Our target is the C-terminal domain of the DNA helicase subunit RuvA: MGRCNGCGLHSHLVIPQDDNKRYLCPVCYENEIEYNETLEAFQEALALGYSPKEALRDLEDCVESSPKALSEIRSVVKYGV

Our starting binder is an antibody Fv, with each chain numbered sequentially: VH: DVQLQESGPSLVKPSQTLSLTCSVTGDSITEGDWSWIRKFPGNRLEYMGYVDDDGNTYYNPSLKSRISITRDTSKNQYYLDLNSVTTEDTATYYCANRRRGYWGQGTLVTVSA VL: DIVLTQSPATLSVTPGNSVSLSCRASQSIGASAHWYQQKSHESPRLLIKYAHHLKSGIPSRFRGRGRGTRFRLSINSVETEDFGMYFCQQMGITSSTFGGGTKLEIK

Predicted structure:
Amino acid sequence: MGRCNGCGLHSHLVIPQDDNKRYLCPVCYENEIEYNETLEAFQEALALGYSPKEALRDLEDCVESSPKALSEIRSVVKYGV
Amino acid sequence: DVQLQESGPSLVKPSQTLSLTCSVTGDSITEGDWSWIRKFPGNRLEYMGYVDDDGNTYYNPSLKSRISITRDTSKNQYYLDLNSVTTEDTATYYCANRRRGYWGQGTLVTVSA
Amino acid sequence: DIVLTQSPATLSVTPGNSVSLSCRASQSIGASAHWYQQKSHESPRLLIKYAHHLKSGIPSRFRGRGRGTRFRLSINSVETEDFGMYFCQQMGITSSTFGGGTKLEIK
């Protein structure tokens, strides 16, 4: 049993991250994977010639896209940052 | 809704040029990338090439001496020409939006004397 | 050219059991692997984009995994409507390739 650095709750299973510097419960572990994979997919779409707006629309059409990552991408697309 | 429809002859003689049309409705072919893909007997898929929103073309190297993809933006259509066909070019030909993965219904083209 | 090798070529399964289909790339393709389903007399249907991202409208029993050179498509509790051909696709700027396919059939 350990404390999750993502949500702050205790969990029967924690997964080590960053060379044992932090630990995640299974839920937070999966959320971090989805977040990173969504950002990578956005970058892959840009490399394939999608505009930022097209890439965002394409990822919004996918169920497994991270809501947190999409929110950050929307900000970049809207404000150009 | 985006719809793609292939049209053209179902029978072509060896050494001739196979010519197909893809008619697109519900989207403009001046936006996005538009592909040709074929499926051989035995379920093997081959990506043939595409035309991008600027009209640039990108071809499968195995076909580059024989293939041409063109478009007519006023008709919202794009085309496949495959020169010097042989019986090995017998396949079902599909048009598709490259990035979004929408495909037409496909059209069987048989190359036979 | 990037070669995608799918295995097994045929996978026989009893409905209700789970399966995993493999796609291996000859060189790293990052997350640029996509999965299609094709049933008899139908056009291919896009299931998963960018290795992991389930297309809207596709049942949640389908899941994609992988990065680099090794990719898997999983179907949890196969249903009778799932039988057919499955293809992985690599998509690059100047080229795209498909795997040879896996036939999923009833045992």

The site is largely helical and rich in acid. The target presents E37, E40, E44, E54, D58 and D61, alongside nonpolar A41, A45 and L48 and loops carrying Y50 and V63. The antibody meets it mainly through light CDR-L2 and heavy CDR-H3. Every structure and outcome here reflects a computer's prediction of the interface, and none comes from the lab.

True or false: light Y50→M strengthens binding to the target. False; predicted binding gets weaker. This CDR-L2 tyrosine rests against the target's A41, A45 and L59, and with methionine the complex can no longer be placed reliably. A flexible chain may be a poor substitute for a broad ring over those small alanines.

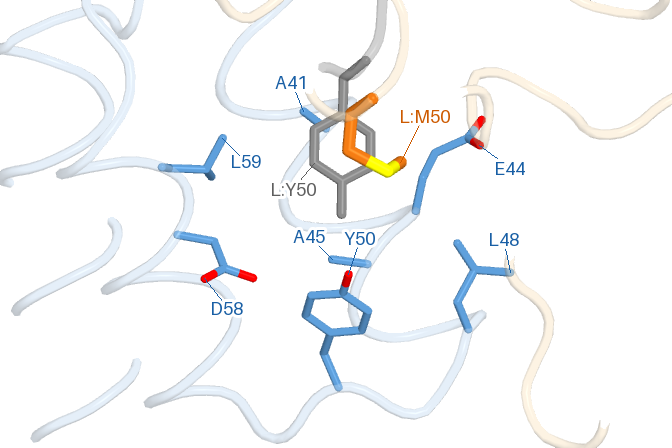
Light Y50→M near the target's A41, A45 and L59, with the old side chain gray, the new one orange and target residues blue. Only one of the repeated predictions is pictured each time, with dashes for its possible hydrogen bonds; the discussion ignores those that don't recur across predictions.

Now, light H53→I with light K55→Q: good idea or bad idea for binding? Bad idea; modelled binding drops. In CDR-L2, H53 touches the target's T38 and C62 and hydrogen-bonds to S65, while K55 forms a salt bridge with D61. The replacements give up a polar ring and a positive charge, and the docking becomes uncertain. We cannot apportion the blame.

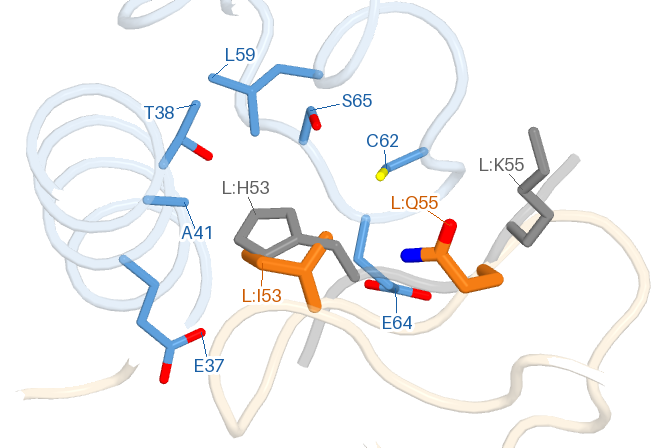
Light H53→I and K55→Q, with the target's T38, C62 and S65 among the residues shown.

May I ask, does light H53→W reduce how well the binder holds on? Yes, the predicted hold is reduced. Again no dependable arrangement emerges. Tryptophan keeps a ring and a hydrogen-bond donor, but it may be too bulky for histidine's place beside the target's T38, C62 and S65.

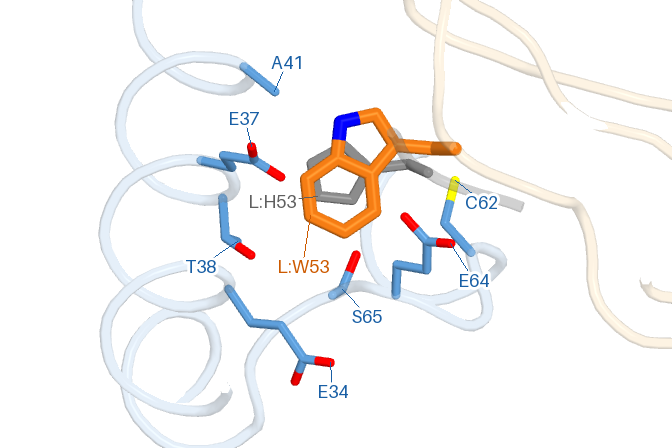
Light H53→W beside the target's T38, C62 and S65.

True or false: heavy R99→H tightens binding. False; binding is computed to weaken. This CDR-H3 arginine lies against the target's Y50, hydrogen-bonds to the backbone of G49 and pairs with E54. Histidine leaves the binding geometry unresolved. Shorter and mostly neutral, it probably cannot sustain that salt bridge.

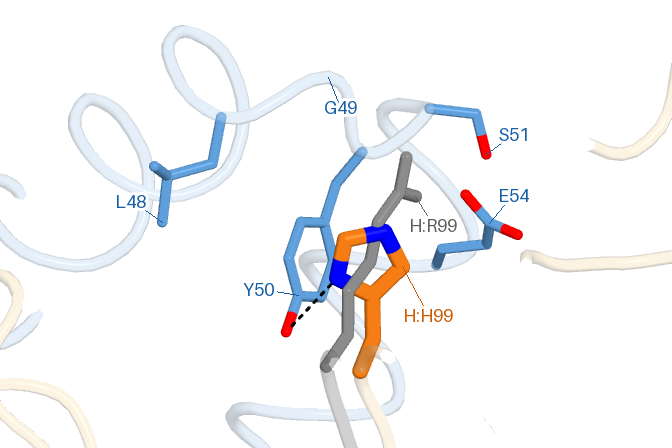
Heavy R99→H near the target's G49, Y50 and E54.

How about heavy G101→H, good idea or bad? Good idea; predicted affinity rises. The glycine in CDR-H3 has no lasting contact, and histidine only grazes the target's Y50 and D58. Elsewhere, light K49 gains a salt bridge to D61 and a hydrogen bond to the D58 backbone, and light A31 meets E40. The benefit may be indirect, through a better-seated interface. We carry heavy H101 forward.

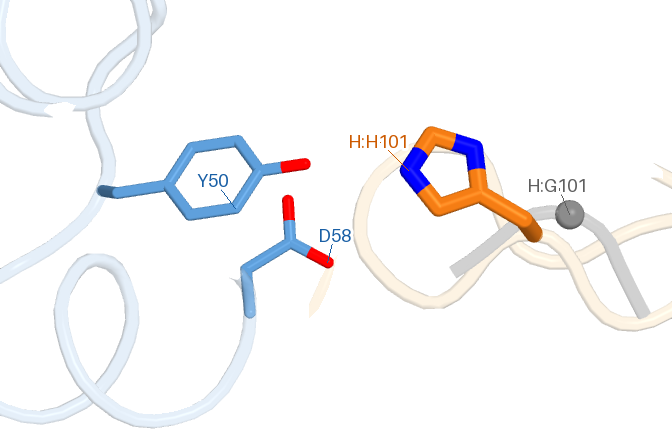
Heavy G101→H beside the target's Y50 and D58.

Does heavy R99→K loosen the binder's hold? No, the modelled hold becomes much firmer. Lysine keeps the salt bridge to the target's E54 and the contact with Y50, though it loses a backbone hydrogen bond to the latter. It also settles against E54 and bonds to the G49 backbone, while the light chain gains hydrogen bonds to E44 and D61. Given the histidine result, this position seems to want a long, positive side chain, with the slimmer one fitting better. Heavy K99 joins the best design so far.

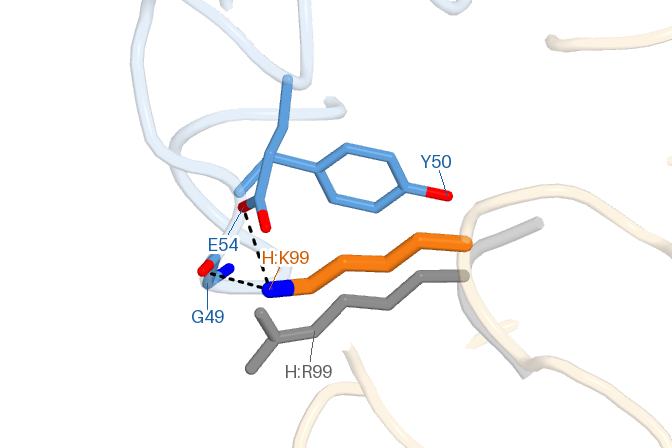
Heavy R99→K among the target's G49, Y50 and E54.

True or false: light G30→E with light S56→R strengthens binding. False; the predicted binding is weaker. In CDR-L1, a glycine that just brushes the target's E44 gives way to a like charge beside it, and neighboring light A31 loses its backbone hydrogen bond to E44. In CDR-L2, arginine keeps the backbone pairing with the target's D61 and reaches E60 and V63, but loses serine's other bonds to D61 and C62. Repulsion is a plausible culprit, though neither change is tested alone.

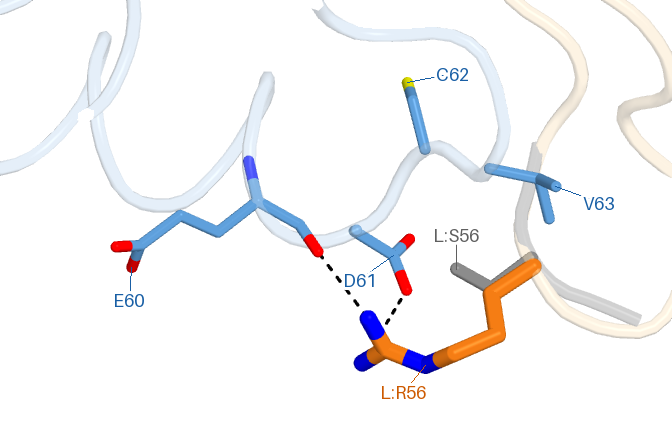
Light S56→R beside the target's E60, D61, C62 and V63.

And light S32→R with light S56→L: good idea or bad? Good idea; computed affinity rises. In CDR-L1, serine's hydrogen bond to the target's E44 becomes a salt bridge, and the arginine also lies along E44 and L48. Leucine keeps the backbone pairing with D61 and trades serine's other hydrogen bonds for nonpolar contact across D61, C62 and V63. This design alone cannot say which change matters, and both go forward.

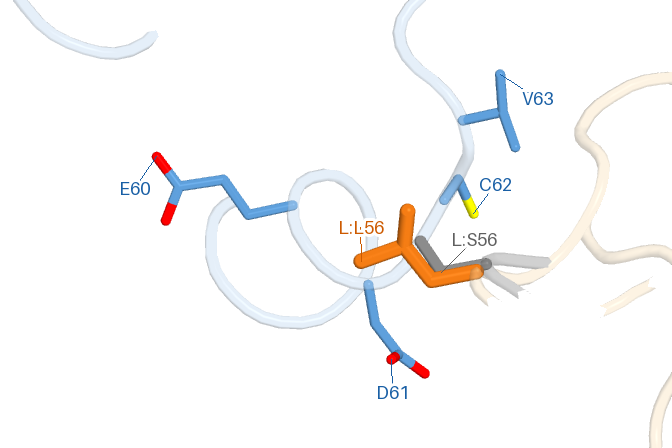
Light S56→L against the target's D61, C62 and V63.

If you don't mind my asking, does light H53→Y reduce the hold? Yes, it is predicted to. In the best design so far, histidine sits among the target's E37, T38, A41 and C62 and bonds to the E37 backbone. Tyrosine keeps all this and adds hydrogen bonds to T38, so the local contacts do not explain the decline. Farther off, light A31 and K49 lose some contact with E44 and D61, perhaps because the larger ring shifts the fit.

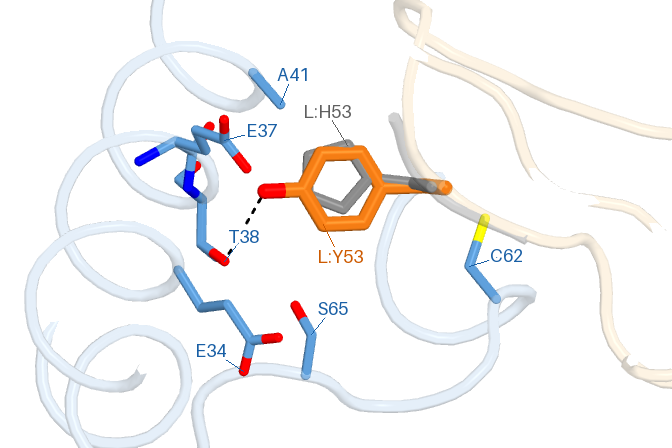
Light H53→Y among the target's E37, T38, A41 and C62.

True or false: heavy R100→W with light Y50→I improves binding. False; modelled binding gets far weaker. Tryptophan removes a like charge from beside the target's R57 and spreads over its Y50, E54 and D58, which looks attractive. But light Y50 by now hydrogen-bonds to D58, and isoleucine loses that bond and the contact with A45. Heavy H101 also loses its bond to D58. The methionine result makes the missing tyrosine our suspect, although tryptophan's own effect is unknown.

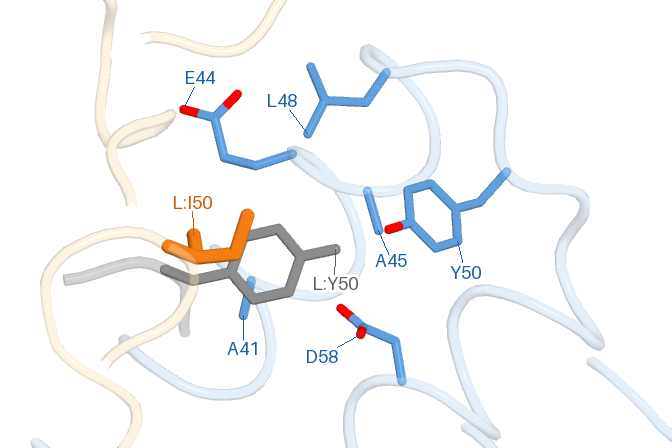
Light Y50→I near the target's A41, E44, A45 and D58.

Heavy H101→D, then: good idea or bad? Bad idea; predicted binding drops. Histidine hydrogen-bonds to the target's D58 in the best design so far, whereas aspartate makes no lasting contact. Light K49 also loses part of its grip on D58 and D61. An acid is probably unwelcome so close to another acid.

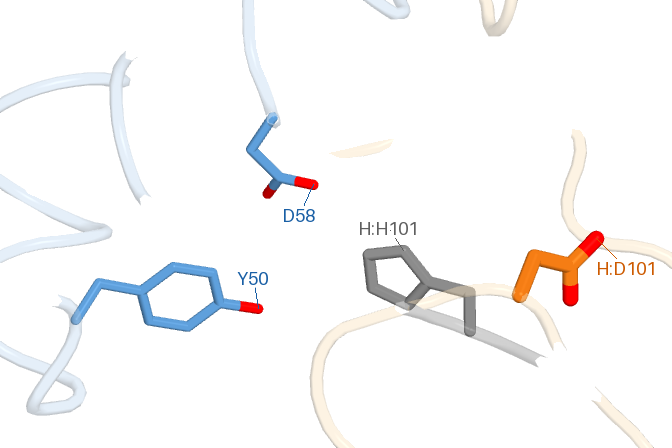
Heavy H101→D near the target's Y50 and D58.

Does light L56→S reduce how well the binder holds on? No, the computed hold is about the same. Serine gives up leucine's nonpolar contacts but restores hydrogen bonds to the backbone of the target's D61 and C62, and the backbone pairing with D61 survives either way. This points to light R32 as the source of the earlier joint gain. We keep the leucine.

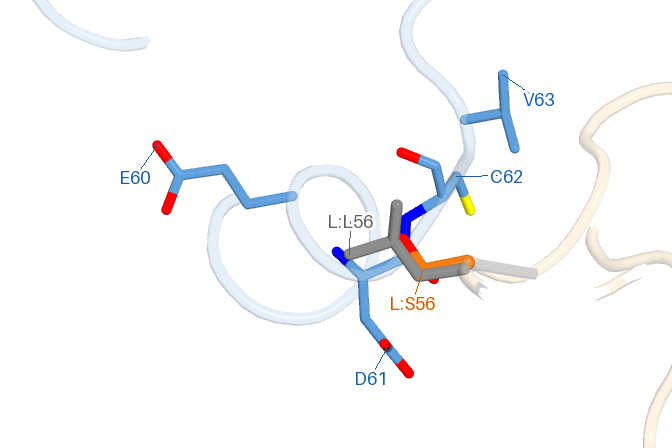
Light L56→S beside the target's D61, C62 and V63.

True or false: light I93→Y strengthens binding. False; predicted binding is essentially unchanged. This CDR-L3 isoleucine touches the target's L48, and tyrosine does the same while extending to G49. Either side chain seems to cover the leucine adequately, so isoleucine stays.

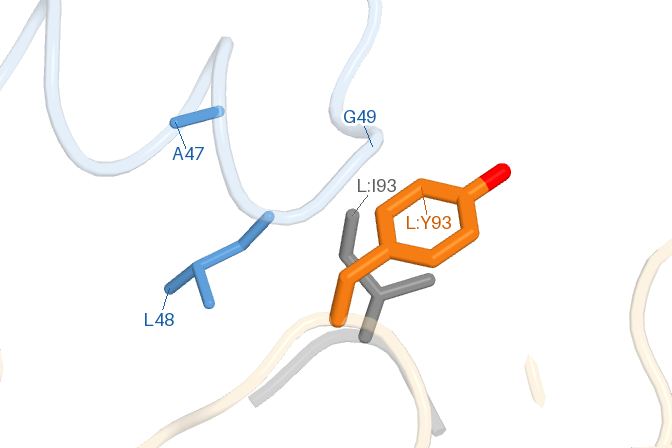
Light I93→Y near the target's A47, L48 and G49.

What of light R32→Y with light L54→I, good idea or bad? Bad idea; binding is predicted to fall sharply. R32 pairs with the target's E44 and leans on L48, while L54 in CDR-L2 lies against V63 and bonds to it backbone to backbone. With both replaced, the model finds no trustworthy docking. The lost charge is a likely cause, but isoleucine's branch near the backbone could also disturb the pairing with V63.

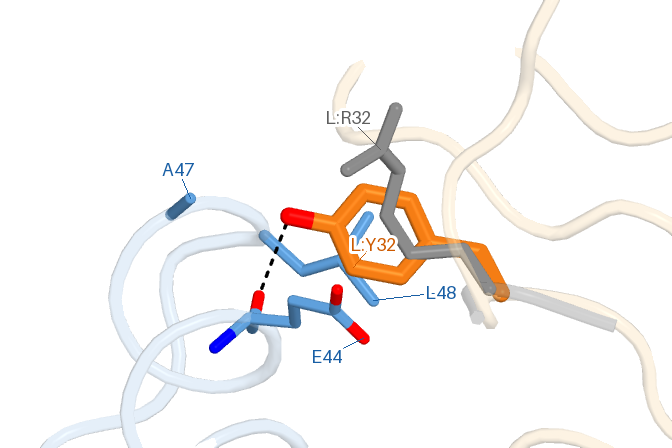
Light R32→Y near the target's E44, A47 and L48.

May I ask whether light Y50→K reduces the hold? Yes, the modelled hold is greatly reduced. Lysine still touches the target's A41, E44 and A45, and turns tyrosine's hydrogen bond to D58 into a salt bridge. Yet heavy H101 loses its bond to D58, and light A31 lets go of E44. As with methionine and isoleucine, the ring is gone, which suggests that its shape matters more here than a matching charge.

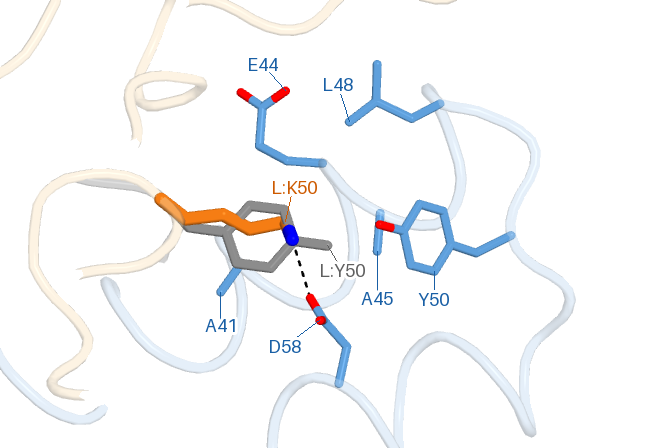
Light Y50→K among the target's A41, E44, A45 and D58.

The best design overall carries heavy R99→K and G101→H with light S32→R and S56→L. It is predicted to bind far better than the start, with a confidently modelled interface: VH: DVQLQESGPSLVKPSQTLSLTCSVTGDSITEGDWSWIRKFPGNRLEYMGYVDDDGNTYYNPSLKSRISITRDTSKNQYYLDLNSVTTEDTATYYCANRKRHYWGQGTLVTVSA VL: DIVLTQSPATLSVTPGNSVSLSCRASQSIGARAHWYQQKSHESPRLLIKYAHHLKLGIPSRFRGRGRGTRFRLSINSVETEDFGMYFCQQMGITSSTFGGGTKLEIK

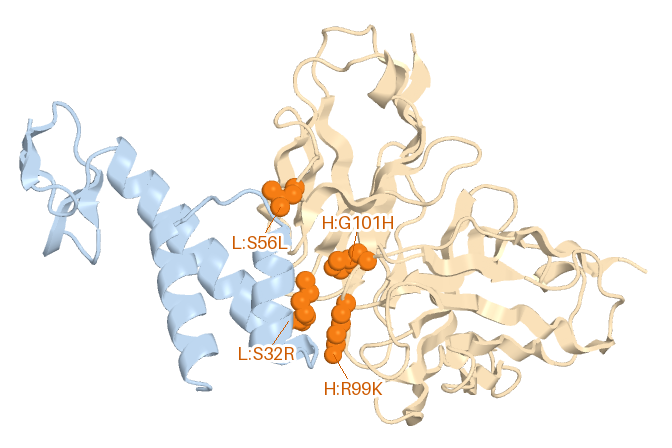
The final complex, with the target pale blue, the binder pale orange and the side chains that differ from the start as orange spheres.

So what does this target want? The predictions favor positive side chains placed against particular acids: lysine at heavy 99 for E54, and arginine at light 32 for E44. Light K49, K55 and R67 also form salt bridges, to D58, D61 and E40, though none is tested alone. At the center, the predictions favor tyrosine at light 50 over the target's A41 and A45, a compact histidine at light 53, and histidine at heavy 101 beside D58. Light 54 and 56 pair with the target's V63 and D61 through the backbone. There is some freedom at light 56, which takes serine or leucine, and at light 93, which takes isoleucine or tyrosine.

The predictions argue against acids facing the target's acids, larger rings at light 53, histidine at heavy 99, and giving up the ring at light 50, even for a new salt bridge.